The binder covers a patch of neighbouring strands on its target, along with the loops and helix edges beside them. That surface mixes exposed hydrophobic side chains, a pair of tyrosines and charges of both signs. The target is a [ribosomal protein bS18]-alanine N-acetyltransferase from a Nocardioidaceae bacterium, and the binder is a helical miniprotein of 72 residues.

Target sequence: MRLRTARLDDVPALARLERDCFGDQAWSEAVVQAELADVPGIRYVVIAAEGDSLVGYGVLTVASETADIQRVAVAAGCRRRGTGRRLLAELLHEASRRGCSTVLLELAADNVAARALYAAAGLSTVTARQDYYGPGRDAVVMSRSLDGGTAGSE

Starting binder: MIDFAAYNRAYYESYFKPAAAGRPTARSRREARRLERLFAEAVEILARVGDEAQLLVFRRDLRNIRDFLRRR

Backbone model:
Amino acid sequence: MRLRTARLDDVPALARLERDCFGDQAWSEAVVQAELADVPGIRYVVIAAEGDSLVGYGVLTVASETADIQRVAVAAGCRRRGTGRRLLAELLHEASRRGCSTVLLELAADNVAARALYAAAGLSTVTARQDYYGPGRDAVVMSRSLDGGTAGSE
Amino acid sequence: MIDFAAYNRAYYESYFKPAAAGRPTARSRREARRLERLFAEAVEILARVGDEAQLLVFRRDLRNIRDFLRRR
């Protein structure tokens, strides 16, 4: 498994993986294309590949001192192989390289596996977003400081 | 004082979903401008009362709304 920066030629495969991972919550192909068009501007899109197959991707958006992890997606058949952990580590590294002091993300409160993944990378829950996905369907926001954690350590 | 559930749903419906769909339409731009005013007011309140966790989230939200409004 190798990580590389996404290219415009990846859009069809990324859009397929997005639909497979997120169903009716998936970004449209037009949005996937727009995300790649802003690279390396305010966005960073990284691909996990095994041979010719895309097995995962990550999307980071940088706004001043804050980085927002917009996506970490792994193909269902490739989970529990450390792909998500490696994608996340790369996004955190890039946020640090761009001078961000804080990284944020949000996810469904009941997504236990993803919360565990993010916690292992040093993110912690800062708040819940009540009814974000509709009545009784909460999100959580997780964050990590980069100032102390990326200065040549951990 | 702040109805966080209402703000969260407005953010999702008037920012997050339109931003996932593409560039702002005339309608989604109008909705996002209303959202910007609401979130700017909320950030001032949260800063005054010292709710650091919600302030962090709402400042990020406000930045995202403003970036969406800047798209052509």

Every structure here is computed, and every binding outcome is inferred from those structures without any measurement. Each design edits the parent, meaning the best binder so far, and is compared with it.

## Design 1: Ala5 and Tyr11

In the binder's first helix, Ala5 goes to Gln and Tyr11 to Ala. Ala5 rests against the target's Gln130 and Asp131, and Tyr11 against its Tyr132. The prediction flags a large affinity loss.

Gln5 keeps only Gln130, Ala11 has no stable partner, and the binder shifts, pulling its Asn8 off Tyr132. Losing the ring is a plausible cause, though the edits aren't tested separately.

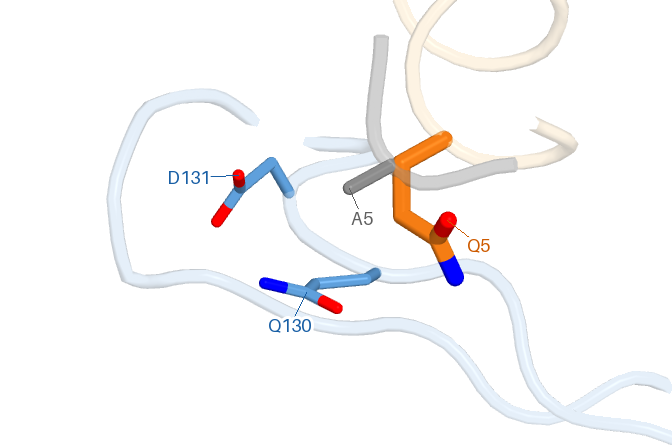
Ala5 to Gln beside the target's Gln130 and Asp131, with the old side chain gray, the new one orange and target residues blue. Throughout, dashed lines are the polar contacts of just the one model drawn; the text follows the consensus of the predictions, so the two can differ.

## Design 2: Gln54 and Asp61

In the third helix, Gln54 goes to Thr and Asp61 to Val. Gln54 hydrogen-bonds to the target's Thr127, and Asp61 forms a salt bridge with its Arg129. The short version: binding is predicted to be far worse.

No reliable bound arrangement emerges. Valine cannot pair with arginine's charge, and both newcomers are β-branched, which helices tend to dislike. Either could matter.

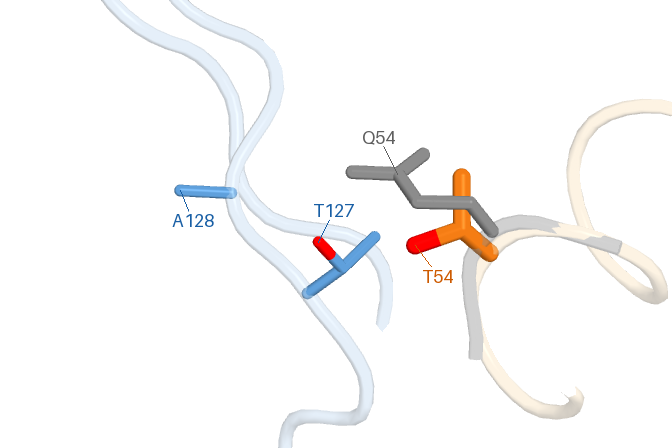
Gln54 to Thr, laid onto the parent's pose near the target's Thr127 and Ala128.

## Design 3: Asn8 and Tyr12

Asn8 goes to Trp and Tyr12 to Gln. Asn8 hydrogen-bonds to the target's Arg129 and Gln130 backbone while packing against Arg129 and Tyr132. Tyr12 lies against the target's Tyr132 and Tyr133 and hydrogen-bonds to its Gln25. Modelling suggests much poorer binding.

Trp8 keeps the packing but neither hydrogen bond, Gln12 only grazes the loop, and the binder moves. Extra bulk at one position apparently cannot replace what the pair gives up.

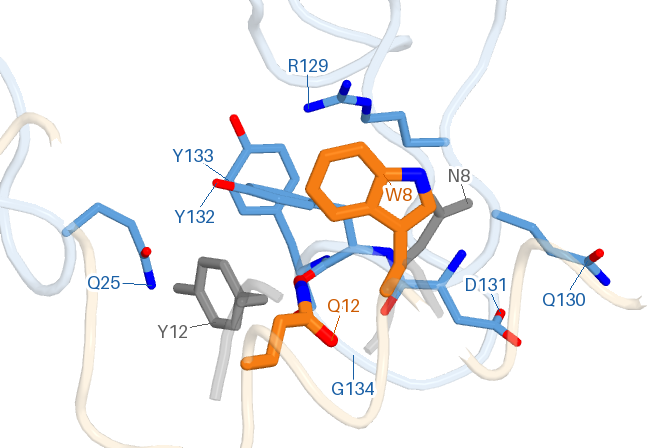
Asn8 to Trp and Tyr12 to Gln, with the target's Gln25 and Arg129 through Gly134.

## Design 4: Gln54

Gln54, the hydrogen-bond partner of the target's Thr127, goes to Tyr. Here's what the edit does: it raises predicted affinity, and this design becomes the parent.

Tyr54 leans on Thr127 and hydrogen-bonds to the backbone of the target's Ala128. An exposed strand offers both a surface to cover and backbone groups to pair with, which may suit tyrosine, though other residues could serve too.

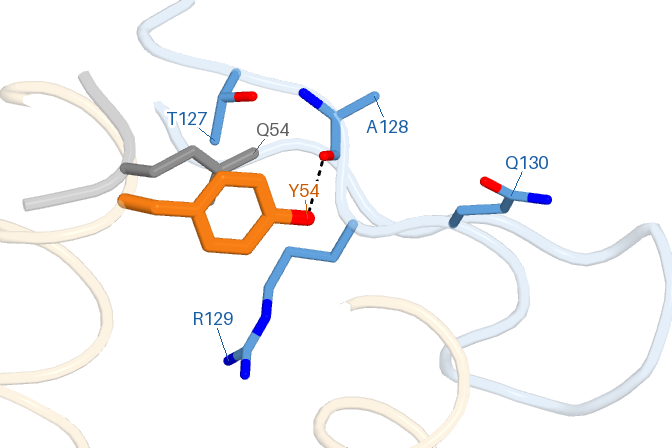
Gln54 to Tyr beside the target's Thr127 through Gln130.

## Design 5: Tyr54

Tyr54 goes to Asn, replacing the ring that meets the target's Thr127 and Ala128. The variant is predicted to preserve affinity, and the parent keeps Tyr.

Asn54 only brushes Thr127. Elsewhere, binder Ala53 gains the target's Val126 and binder Arg63 pairs with its Asp68, while binder Ala20 and Ala21 lose backbone hydrogen bonds to its Ser28. These changes may offset one another, and the ring appears dispensable.

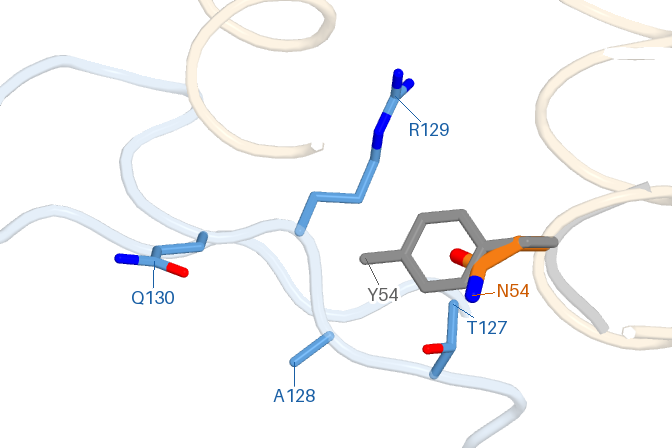
Tyr54 to Asn beside the target's Thr127 through Gln130.

## Design 6: Ala21 and Asp67

Ala21 goes to Arg and Asp67 to Glu. Ala21, in the first helix, has a backbone hydrogen bond with the target's Ser28, while Asp67, in the third, has no lasting contact. Predicted binding goes up, and both edits carry forward.

Arg21 keeps the Ser28 bond. Glu67 reaches the target's Ile42 and forms a salt bridge with its Arg43. Glutamate's extra carbon plausibly supplies that reach, but neither edit can take sole credit.

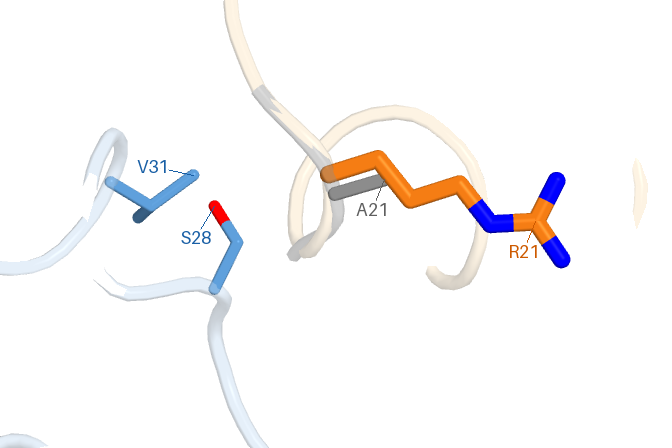
Ala21 to Arg near the target's Ser28 and Val31.

## Design 7: Arg9 and Arg63

Arg9 goes to Tyr and Arg63 to Met. Arg9 forms a salt bridge with the target's Asp131, and the binder's Arg63 rests on the target's Ala63. The models flag a steep drop in affinity.

They find no dependable way to seat the binder. Both edits remove positive charge facing a surface with several acidic residues, which may explain it.

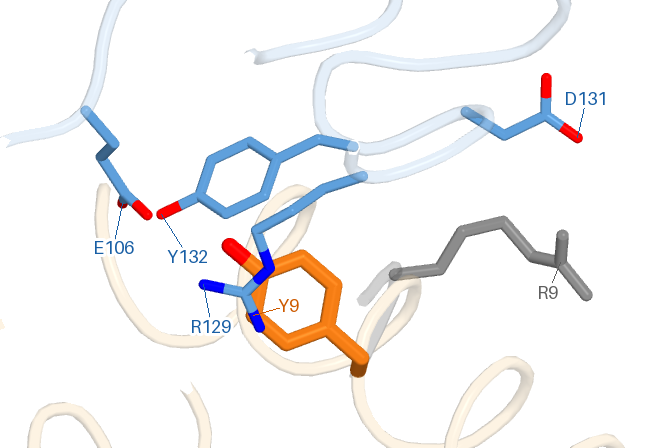
Arg9 to Tyr, laid onto the parent's pose near the target's Glu106, Arg129, Asp131 and Tyr132.

## Design 8: Ala20 and Arg60

Ala20 goes to Val and Arg60 to Glu. Ala20 touches the target's Trp27 and shares a backbone hydrogen bond with its Ser28. Arg60 lies on the target's Leu104 and pairs with its Asp68 and Glu106, close to its like-charged Arg129. In short, expect much weaker binding.

The complex has no convincing predicted geometry. Reversing the charge beside two carboxylates probably turns attraction into repulsion, although Val20 may contribute.

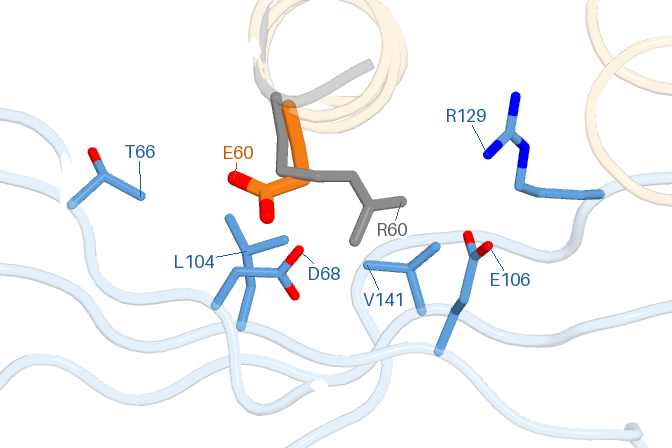
Arg60 to Glu, laid onto the parent's pose among the target's Thr66, Asp68, Leu104, Glu106, Arg129 and Val141.

## Design 9: Tyr11 and Ala20

Tyr11 goes to Arg and Ala20 to Leu. The old residues meet the target at Tyr132 and at Trp27 and Ser28, respectively. The calculations suggest far poorer binding.

Arg11 holds on to Tyr132, adds a hydrogen bond to it and pairs with the target's Glu106, but also approaches its positive Arg129. Leu20 loses its foothold. Repulsion or a poor fit for leucine could outweigh the new bonds.

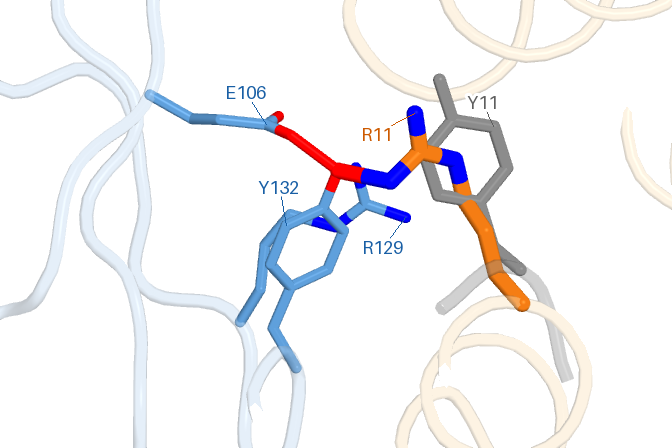
Tyr11 to Arg beside the target's Glu106, Arg129 and Tyr132.

## Design 10: Tyr12

Tyr12, which nestles against the target's Tyr132 and Tyr133, goes to Met. Here's the effect: it lowers predicted affinity.

Met12 touches the same two tyrosines, so the identity of the partners doesn't explain the loss. A flexible chain may simply fit them less well than tyrosine's flat, hydroxyl-tipped ring.

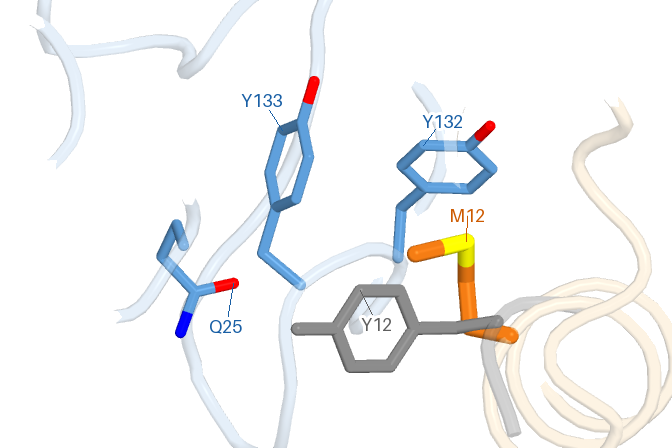
Tyr12 to Met with the target's Gln25, Tyr132 and Tyr133.

## Design 11: Tyr11 and Tyr12

Tyr11 goes to His and Tyr12 to Trp. Both tyrosines contact the target's Tyr132, and Tyr12 also meets its Tyr133. This variant is predicted to be strongly affinity-lowering.

The packing partners remain, and His11 even adds a hydrogen bond to Tyr132. The contacts offer no explanation, but aromatic character alone seems insufficient for this pair.

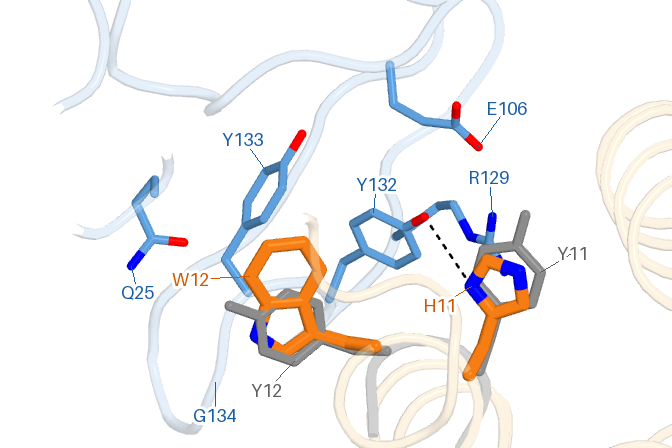
Tyr11 to His and Tyr12 to Trp near the target's Gln25, Glu106, Arg129 and Tyr132 through Gly134.

## Design 12: Asn8 and Tyr12

Asn8 goes to Asp and Tyr12 to Asn. In the parent, Asn8 hydrogen-bonds to the target's Arg129 and Gln130, and Tyr12 covers its Tyr132 and Tyr133. Modelled binding goes down sharply.

Asp8 forms a salt bridge with Arg129 but drops Gln130 and Tyr132. Asn12 bonds to the target's Asp131 backbone and keeps Tyr132 but loses Tyr133. The binder shifts, its Leu56 gaining the target's Thr102 as its Ala5 leaves Gln130. Aspartate lacks asparagine's hydrogen-bond donor, which may matter alongside the missing ring.

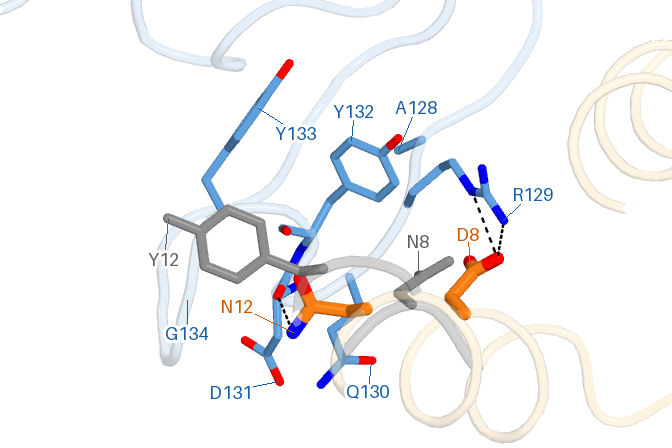
Asn8 to Asp and Tyr12 to Asn along the target's Ala128 through Gly134.

## Design 13: Asn8 and Arg21

Asn8 goes to Glu and Arg21 to Lys. Asn8 sits against the target's Arg129, Gln130 and Tyr132, and Arg21 has its backbone bond with the target's Ser28. The flag here is a major predicted affinity loss.

No trustworthy placement results. Lysine keeps arginine's charge, so suspicion leans toward Glu8, which is longer than asparagine and cannot donate a side-chain hydrogen bond. That remains an inference.

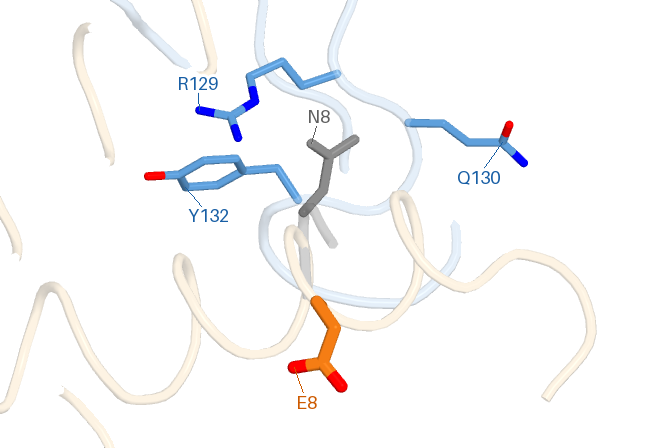
Asn8 to Glu, laid onto the parent's pose near the target's Arg129, Gln130 and Tyr132.

## Design 14: Tyr7

Tyr7, a first-helix residue with no persistent target contact, goes to Phe. The short version: no real change in predicted binding, so Tyr stays.

Phe7 doesn't engage the target either. The missing hydroxyl presumably has little to do at the interface.

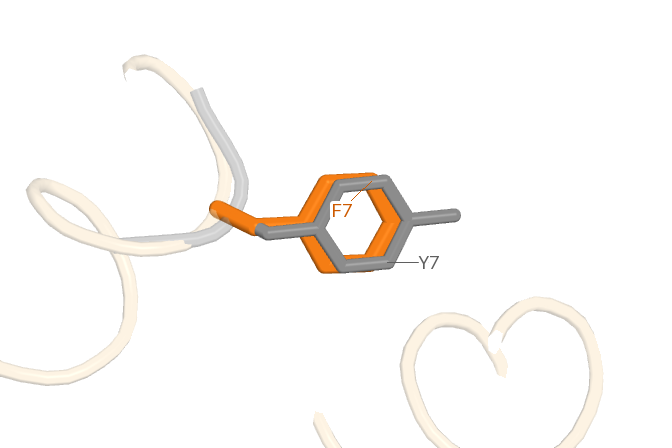
Tyr7 to Phe, with no target residue close enough to draw.

## Design 15: Phe16 and Ala32

Phe16 goes to Val and Ala32 to Leu. Phe16 skims the target's Tyr132, while Ala32, in the second helix, has no regular target partner. Modelling suggests better binding, and both edits join the parent.

Val16 still only skims Tyr132, and Leu32 stays off the interface, but binder Arg9 now reaches the target's Gly134. Altered packing within the binder may help position its first helix, though direct contacts don't explain the gain.

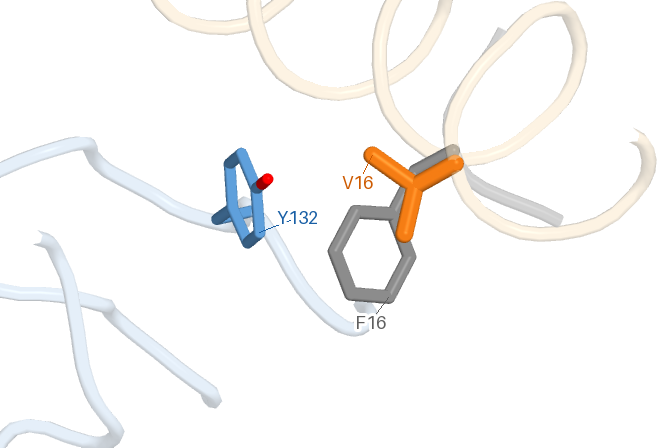
Phe16 to Val near the target's Tyr132.

## Design 16: Arg71

Arg71, in the binder's tail, goes to Leu. The arginine pairs with the target's Glu35 but sits near its positive Arg43. Here's what that does: it leaves predicted affinity about unchanged, and Arg is retained.

Leu71 makes no sustained contact. Binder Glu67 also loses its salt bridge to Arg43, and binder Ala53 leaves the target's Val126. Lost attraction may balance relieved repulsion, or these peripheral contacts may contribute little.

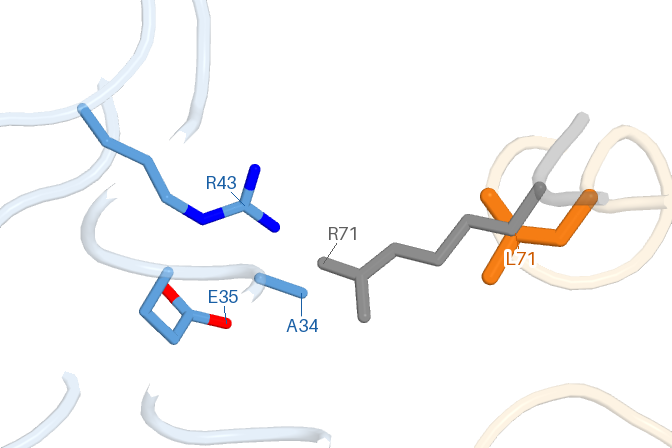
Arg71 to Leu near the target's Ala34, Glu35 and Arg43.

## Design 17: Arg9 and Tyr11

Arg9 goes to Lys and Tyr11 to Phe. Arg9 now lies against the target's Asp131 and Gly134 and hydrogen-bonds to the backbone of its Tyr132 and Tyr133. Tyr11 rests on Tyr132. The variant comes out as markedly affinity-lowering in the prediction.

Phe11 keeps its partner, but Lys9 lets go of the loop. Arginine's broad guanidinium can reach several backbone oxygens in a way lysine may not match. Tyr11's lost hydroxyl could also count.

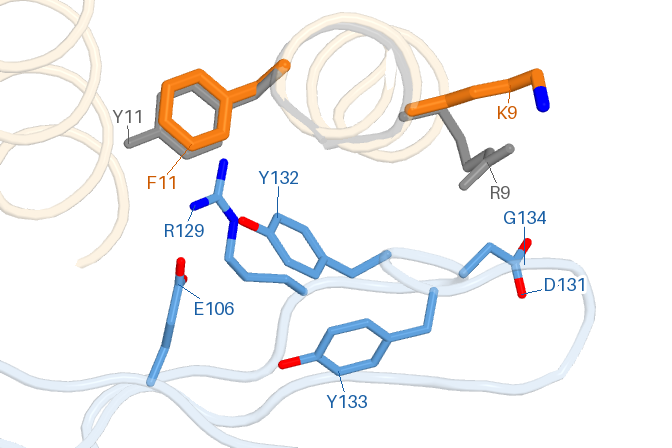
Arg9 to Lys and Tyr11 to Phe with the target's Glu106, Arg129 and Asp131 through Gly134.

## Design 18: Val16 and Asn64

Val16 goes to Leu and Asn64 to Thr. Val16 lightly touches the target's Tyr132, and Asn64, in the third helix, lightly touches its Asp68 and Gln70. Predicted binding goes down.

Leu16 settles onto Tyr132, while Thr64 loses contact. Binder Arg9 trades the target's Gly134 for a salt bridge with its Asp131, binder Tyr12 loses a hydrogen bond to its Gln25, and binder Ala53 leaves its Val126. More bulk at position 16 may nudge the helix, though Thr64 could be responsible.

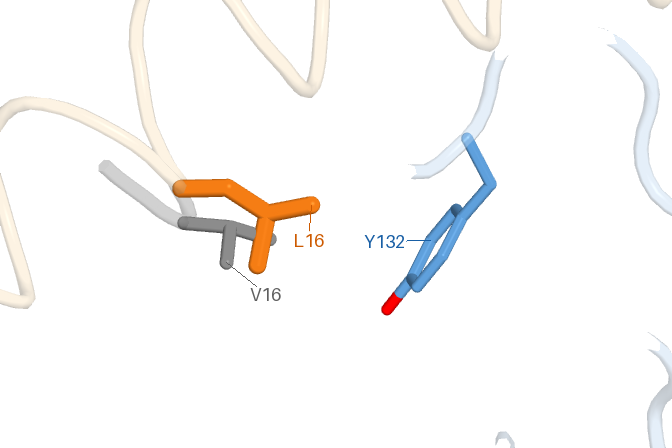
Val16 to Leu beside the target's Tyr132.

## What this target wants

Design 15 is the best overall, with a confidently modelled interface and far better predicted binding than the start. It carries Phe16 to Val, Ala21 to Arg, Ala32 to Leu, Gln54 to Tyr and Asp67 to Glu.

Final binder: MIDFAAYNRAYYESYVKPAARGRPTARSRRELRRLERLFAEAVEILARVGDEAYLLVFRRDLRNIREFLRRR

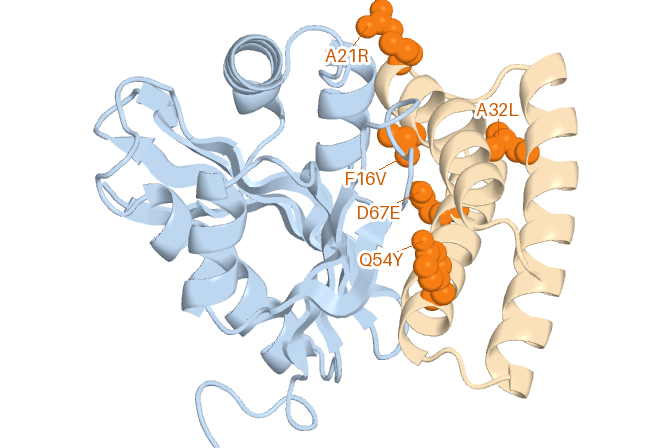
The final complex, with the target pale blue, the binder pale orange and side chains that differ from the start as orange spheres.

The predictions favor a first helix fitted closely to the target's Arg129 through Gly134. That means a small amide at binder position 8, arginine at 9 and tyrosines at 11 and 12. A small Ala20 lets the helix meet the target's Trp27 and Ser28, and Val16 with Leu32 is a favored pair. Most of these preferences come from paired edits, with only Tyr12 tested alone.

Along the third helix, the favored design sets hydrophobic Leu56 and Val57 against the target's Leu104 and Val141. It offers positive Arg60 to the target's Asp68 and Glu106, and negative Asp61 to its Arg129. Position 54 does well with Tyr or Asn, Glu67 is favored together with Arg21, and positions 7 and 71 tolerate the swaps tried.

The predictions argue against removing or reversing the central charges, enlarging Ala20, or assuming that similar side chains are interchangeable along the target's tyrosine loop. A new salt bridge or hydrogen bond there is no guarantee of better modelled binding.